Nanobody design against a fructose-specific PTS IIB component

The target, the PTS system fructose-specific IIB component from Bacillota (possibly one domain of it): MKILAVTSCPAGVAHTFMAAEAIEKAAKNAGVAIKVETQGALGIENRIGPDDIKGAAAVVLTNDIPIRERERFNSLKIFNVSSTAMIKSAPKIIEAIEEKI

The starting nanobody: QVQLQESGGGLVQPGGSLRLSCAASGSTSSILEMGWYRQVPGKERELVATITTDGRTEFADSARGRFTISRGNAKNTVYLQMNNLKPEDTAVYYCWSSLVSFGSGETWGQGTQVTVSS

Here is the predicted structure of the unmutated complex.
């Protein structure tokens, strides 16, 4: 199973990367393939492209602020969480997504 | 779908205590975190306290040391113990939950009024 994630956090660049690191580690520990894009002051990093979307079961988005280019994901199941929840509860998020797909 | 129901609000004198309760129902396995926000008319909702499913807590500065947050035995209920209440604690208190969901990723209760007045 492969999922996608996009992180963008109003608290700043460090918080954005903390969420990305947390969800990537949780997915790895659960044996779930993941690609994580970050959107922050430096722009979009590790951009999710069409080939990534084609192979993905779902995407999880931080929803503290609207992510850029959200329409890319219209064909996927979209899960929304706060960036704080992604940092604090990433293993639970992965578990819950697996149960719902 | 998760529904939240608050109880325990009311009128109390300065220095008094109240215990707010919030019961979650529905798809409770989706819950990541529960907590309390409050709102004074004309102002934005502000955080009071949160607790994760594994028991980690956070508090706003205004609540730290006076309020505690805990989970009930069934784990679908959270409590806010409010001690040494002050008039500035007067607000509508909303139970809040963050969720893994297809929708907004959060849900709110209807709110319970807390009034601290002599």
């Amino acid at each position: 199973m492969k999922i996608l994630a996009v992180t963008s956090c109003p608290a700043g660049v460090a918080h954005t990367f903390m969420a990305a690191e947390a969800i990537e580690k949780a997915a790895k520990n659960a044996g779930v393939a993941i690609k994580v894009e970050t959107q922050g002051a430096l722009g979009i990093e590790n951009r999710i492209g069409p080939d990534d979307i084609k192979g993905a079961a779902a995407v999880v988005l931080t929803n503290d602020i609207p992510i850029r280019e959200r329409e890319r994901f219209n064909s996927l199941k979209i899960f929304n969480v706060s960036s704080t929840a992604m940092i604090k509860s990433a293993p639970k998020i992965i578990e819950a997504i697996e149960e719902k797909i | 779908q998760v529904q939240l129901q608050e109880s325990g609000g009311g009128l109390v004198q300065p220095g008094g205590s109240l215990r707010l309760s919030c019961a979650a129902s529905g798809s409770t396995s989706s819950i990541l975190e529960m907590g309390w926000y409050r709102q004074v008319p004309g102002k934005e909702r502000e955080l009071v306290a949160t607790i994760t499913t594994d028991g980690r807590t956070e508090f706003a500065d205004s609540a730290r040391g006076r309020f505690t947050i805990s989970r009930g035995n069934a784990k679908n209920t959270v409590y806010l113990q409010m001690n040494n209440l002050k008039p500035e604690d007067t607000a509508v208190y909303y139970c809040w939950s963050s969720l893994v969901s297809f929708g907004s990723g959060e849900t709110w209760g209807q709110g319970t009024q807390v009034t601290v007045s002599s």

The target site comprises a strand from Ile78 to Val81, a helical stretch from Ala85 to Lys100, and the loop residues Asn63 and Ser82. Numbering runs sequentially along each chain, without an antibody scheme. All structures and binding effects here are computed, not measured, and may be mistaken. Each step makes a change to the incumbent, the best nanobody so far.

Step 1. The starting design has no reliable pose, so no contacts can be assigned to its CDR3 residue Leu99. What does L99I do?

Prediction: The variant outperforms the start in silico and becomes the incumbent. Ile99 only grazes the target's Asn80 and Val81, so its branching near the backbone may help by shaping the loop.

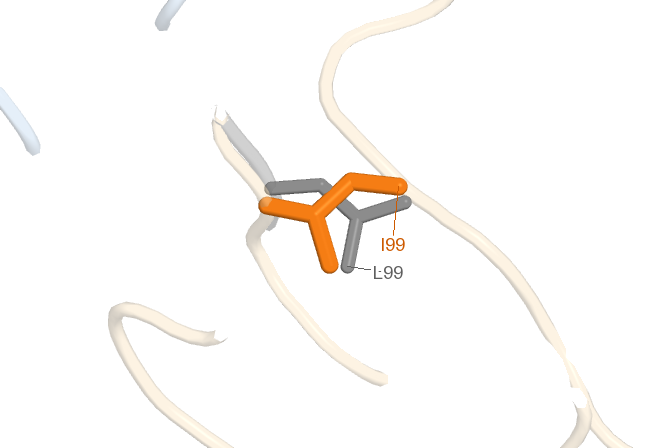
L99I, with no target residue near enough to draw; close-ups show the old side chain in gray, the new in orange and target residues in blue. These views use one predicted model apiece and draw its polar contacts as dashes; the text goes by what most predictions agree on, which may be fewer bonds.

Step 2. Phe102 in CDR3 rests against the target's Lys77 and Phe79, and its backbone hydrogen-bonds to Asn80. How does F102P fare?

Prediction: Predicted binding is stronger, and the change is kept. Pro102 gives up the aromatic packing but retains the bond to Asn80. Its ring may hold the loop in a shape suited to the target's strand.

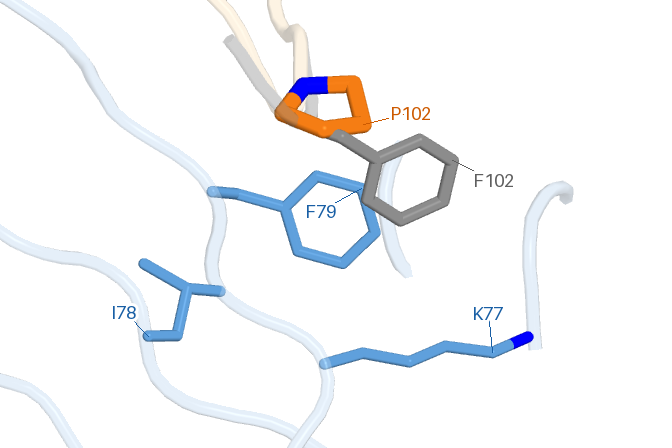
F102P with target residues Lys77, Ile78 and Phe79.

Step 3. Val100 in CDR3 nestles against the target's Phe79, Ile93 and Ala96. What follows from V100I?

Prediction: The change is predicted to be deleterious and is dropped. Ile100 touches Phe79, Val81, Ile93 and Ile97, but no longer Ala96. This hydrophobic patch between strand and helix may fit valine too closely to welcome more bulk.

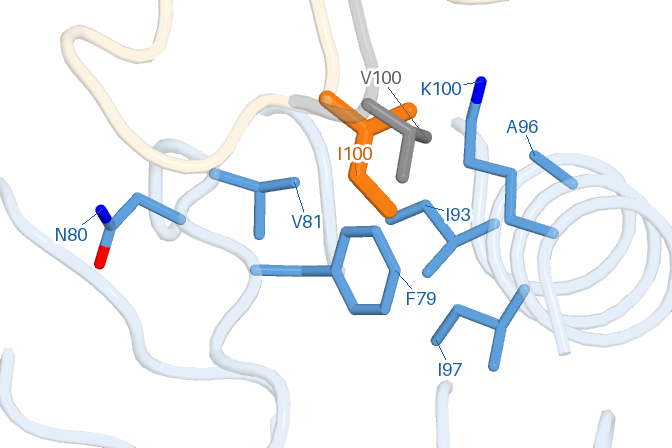
V100I among target residues including Phe79, Val81, Ile93, Ala96 and Ile97.

Step 4. Ser98 in CDR3 just brushes the target's Ala85. What is the effect of S98I?

Prediction: The variant is a far poorer predicted binder, with no dependable pose. A bulky side chain here may crowd the helix or disturb the base of CDR3.

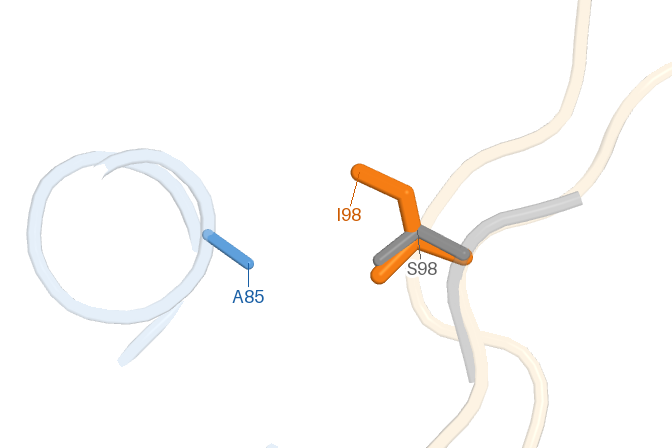
S98I beside the target's Ala85.

Step 5. Glu58 in CDR2 forms a salt bridge with the target's Lys88. How does E58P compare with the incumbent?

Prediction: It underperforms badly in silico, and the pose becomes uncertain. Proline removes the negative charge and also constrains the backbone, and either could be responsible.

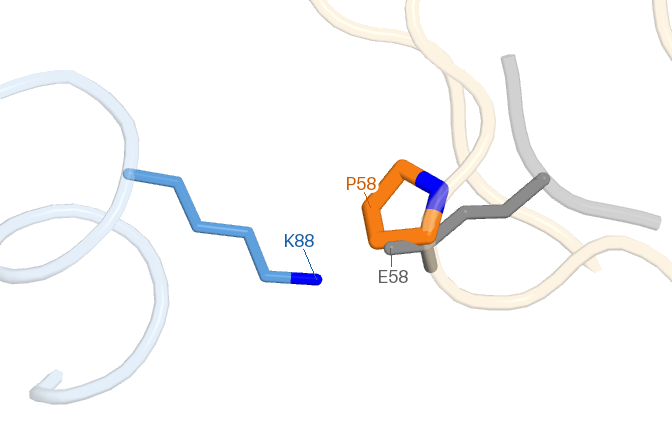
E58P beside the target's Lys88.

Step 6. Leu32 in CDR1 lies against Ser89, Lys92 and Ile93 on the target's helix. What happens with L32F?

Prediction: Predicted binding is much weaker, and the nanobody cannot be placed with confidence. Phenylalanine is also hydrophobic, but its broad, rigid ring probably does not fit where leucine does.

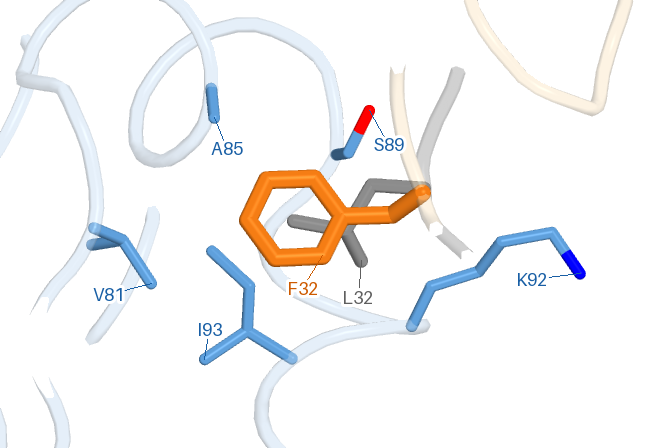
L32F with target residues Val81, Ala85, Ser89, Lys92 and Ile93.

Step 7. The backbone of Ser104 in CDR3 hydrogen-bonds to the target's Asn63. What does S104V bring?

Prediction: The result is a poorer predicted binder. Val104 loses the bond and only skims Asn63. Valine may favor a different backbone shape while offering little to this polar neighbor.

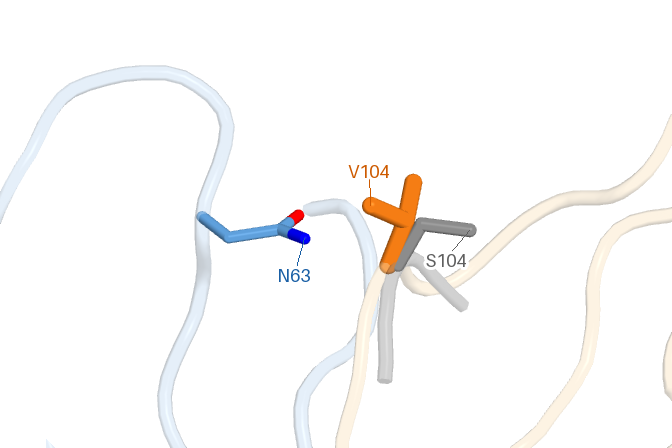
S104V beside the target's Asn63.

Step 8. Thr52 in CDR2 makes slight contact with the target's Lys88. How does T52D turn out?

Prediction: The change is predicted to be strongly deleterious. Asp52 forms a salt bridge with Lys88, but Glu58 loses its own. The nanobody's Arg56 loses its hydrogen bond to the Lys88 backbone and sits near that lysine's like charge. Leu32 leaves Ser89, while Thr53 gains packing on Lys92 and Pro102 on Lys77. The new charge pair seems to displace a better arrangement.

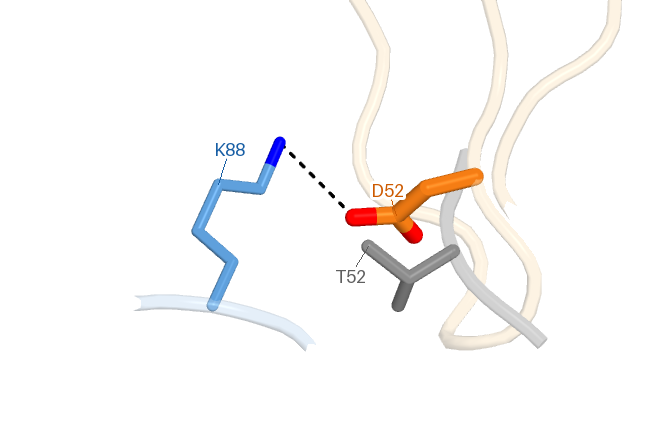
T52D beside the target's Lys88.

Step 9. Ser101 in CDR3 shares a backbone-to-backbone hydrogen bond with the target's Asn80. What comes of S101P?

Prediction: Predicted binding is far weaker, and no credible pose emerges. Proline has no amide hydrogen and restricts the backbone, which probably spoils pairing with the strand.

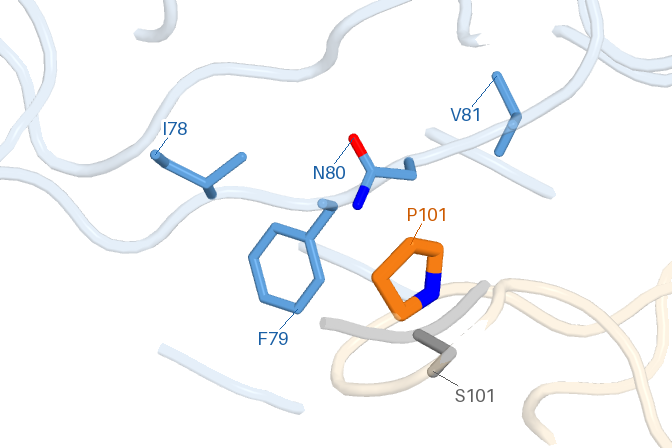
S101P laid onto the incumbent's pose, with target residues Ile78, Phe79, Asn80 and Val81.

Step 10. Ser30 in CDR1 hydrogen-bonds to the target's Lys100. What is the result of S30G?

Prediction: The change is predicted to be neutral, so the incumbent stays. Gly30 makes only faint contact with Ala96 and Lys100, suggesting that the serine's hydrogen bond contributes little.

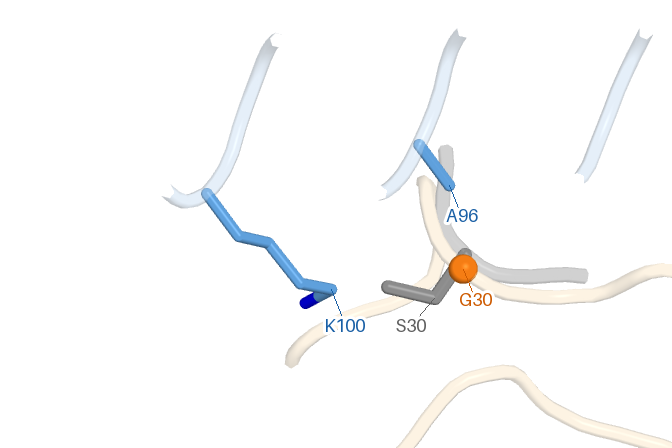
S30G with target residues Ala96 and Lys100.

Step 11. Ser101 in CDR3 pairs its backbone with that of the target's Asn80. How does S101I fare?

Prediction: This variant underperforms in silico. Ile101 merely brushes Ile78, Phe79 and Lys100 of the target. The nanobody's Gly103 gains a backbone bond with Ile78, but residues 101 and 102 lose their bonds to Asn80, Ser104 its bond to Asn63, and Glu58 its salt bridge. The loop appears to slip along the strand. Like proline, isoleucine may be incompatible with the alignment that serine allows.

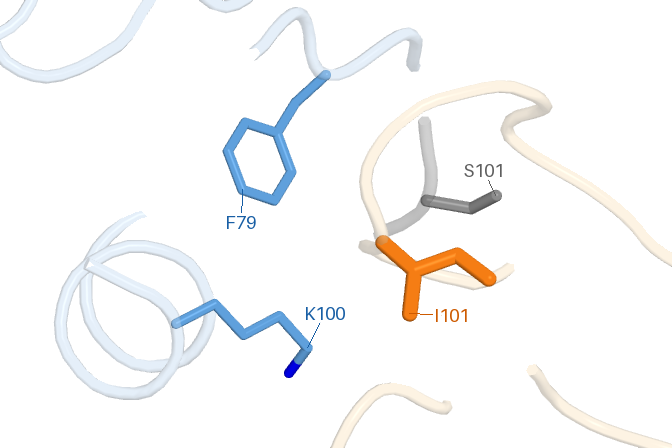
S101I with target residues Phe79 and Lys100.

Step 12. Ser30 in CDR1 has a hydrogen bond to the target's Lys100. What does S30Y do?

Prediction: Predicted binding is weaker, although Tyr30 packs against Ala96 and Lys100. Glycine gives up the same bond without a predicted penalty, so the ring's bulk is the likelier cause.

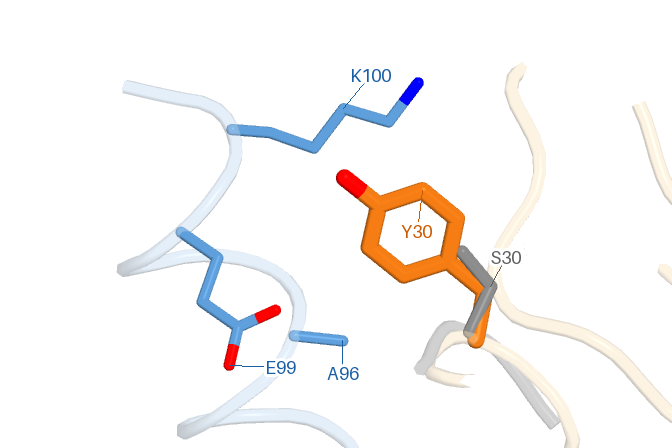
S30Y with target residues Ala96, Glu99 and Lys100.

Step 13. Val100 in CDR3 sits on the target's Phe79, Ile93 and Ala96. What follows from V100Y?

Prediction: The variant is a much poorer predicted binder and lacks a trustworthy pose. With isoleucine already unfavorable, the larger tyrosine probably overfills the space, and its hydroxyl is ill suited to nonpolar surroundings.

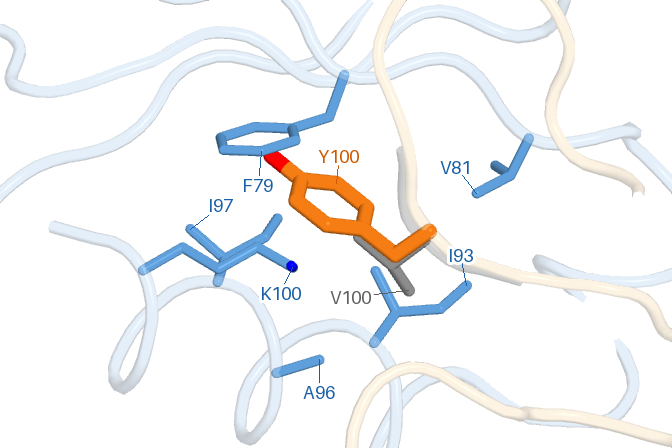
V100Y laid onto the incumbent's pose, among target residues including Phe79, Ile93 and Ala96.

Step 14. Gly105 in CDR3 lightly touches the target's Asn80. What is the effect of G105P?

Prediction: The variant outperforms the incumbent by a wide margin in silico and replaces it. Pro105 packs against Asn63 and Val81, while Ser104 loses its bond to Asn63. A compact ring in place of flexible glycine probably stiffens the loop and adds a snug contact, outweighing that loss.

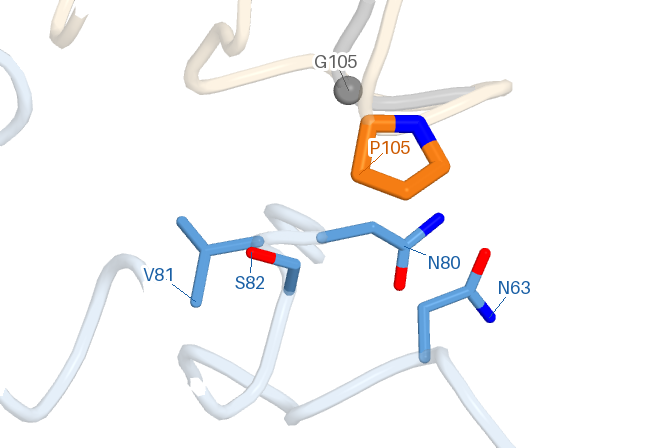
G105P with target residues Asn63, Asn80, Val81 and Ser82.

Step 15. Thr50 in CDR2 is in marginal contact with the target's Lys88. What happens with T50I?

Prediction: Predicted binding is much weaker. Ile50 makes no consistent contact with the target, and the contacts do not explain so large an effect.

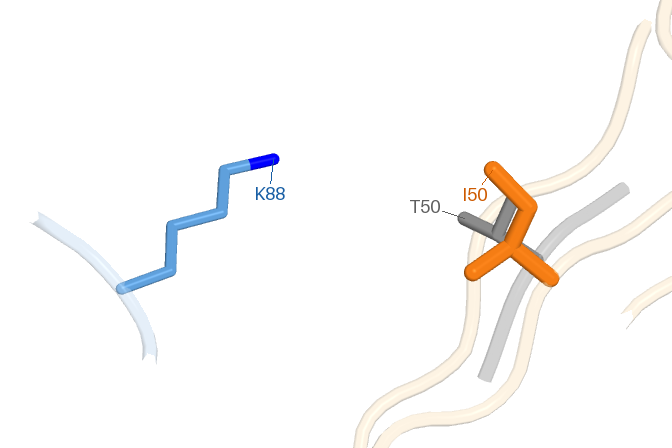
T50I beside the target's Lys88.

Step 16. Pro105 in CDR3 rests on the target's Asn63 and Val81. How does P105L compare?

Prediction: The change is predicted to be strongly deleterious. Leu105 reaches Asn63, Asn80, Val81 and Ser82, and the nanobody's Thr53 gains packing on Lys92, but its Val100 pulls away from Ile93 and Ala96. Leucine may lever the loop off the hydrophobic patch, and like glycine it lacks proline's rigidity.

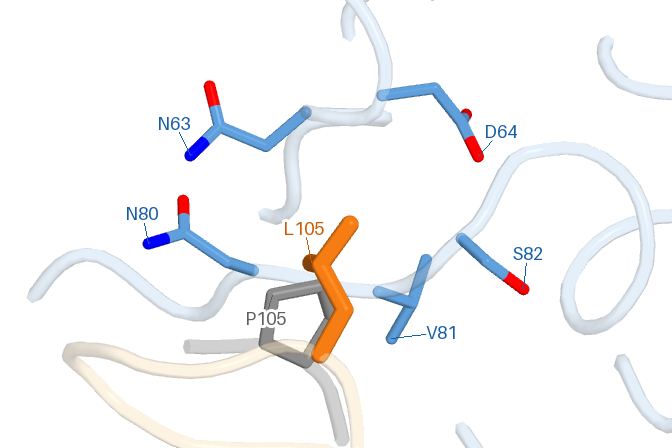
P105L with target residues Asn63, Asp64, Asn80, Val81 and Ser82.

The best design overall carries L99I, F102P and G105P, all in CDR3. It is a far better predicted binder than the start, with a confidently modelled interface. Its sequence: QVQLQESGGGLVQPGGSLRLSCAASGSTSSILEMGWYRQVPGKERELVATITTDGRTEFADSARGRFTISRGNAKNTVYLQMNNLKPEDTAVYYCWSSIVSPGSPETWGQGTQVTVSS

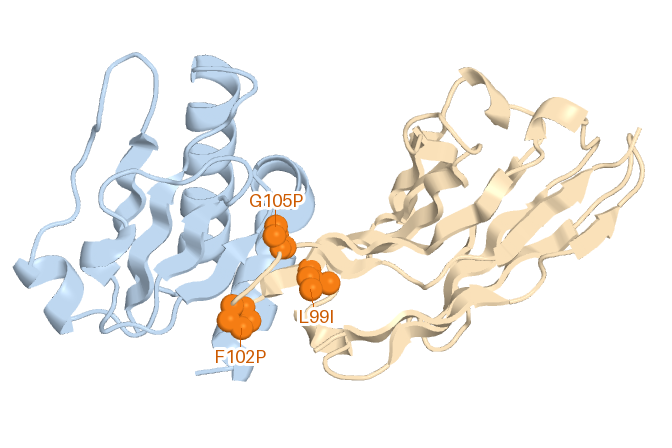
The final complex, with the target in pale blue, the nanobody in pale orange and the side chains that differ from the start as orange spheres.

The predictions favor a CDR3 that lies along the target's strand, with the backbones of Ser101, Pro102 and Gly103 hydrogen-bonded to Asn80. Proline suits positions 102 and 105, the latter packing on Asn63 and Val81, whereas serine is preferred at 101 and 104. Isoleucine is favored over leucine at 99.

The hydrophobic contacts call for modest aliphatic side chains: Val100 on the target's Phe79, Val81, Ile93 and Ala96, and Leu32 on its Ser89, Lys92 and Ile93. Polar groups complete the modelled interface. The nanobody's Glu33 and Glu58 form salt bridges with Lys88, and its Arg56 bonds to that lysine's backbone. Ser29 and Ser30 hydrogen-bond to the target's Glu99 and Lys100, though glycine serves about as well at 30.

The predictions argue against added bulk at nanobody positions 30, 32, 98 and 100, proline at 58 or 101, isoleucine at 50 or 101, leucine at 105, and an extra acid at 52. They favor a close fit and a well-aligned backbone over simply touching more of the target.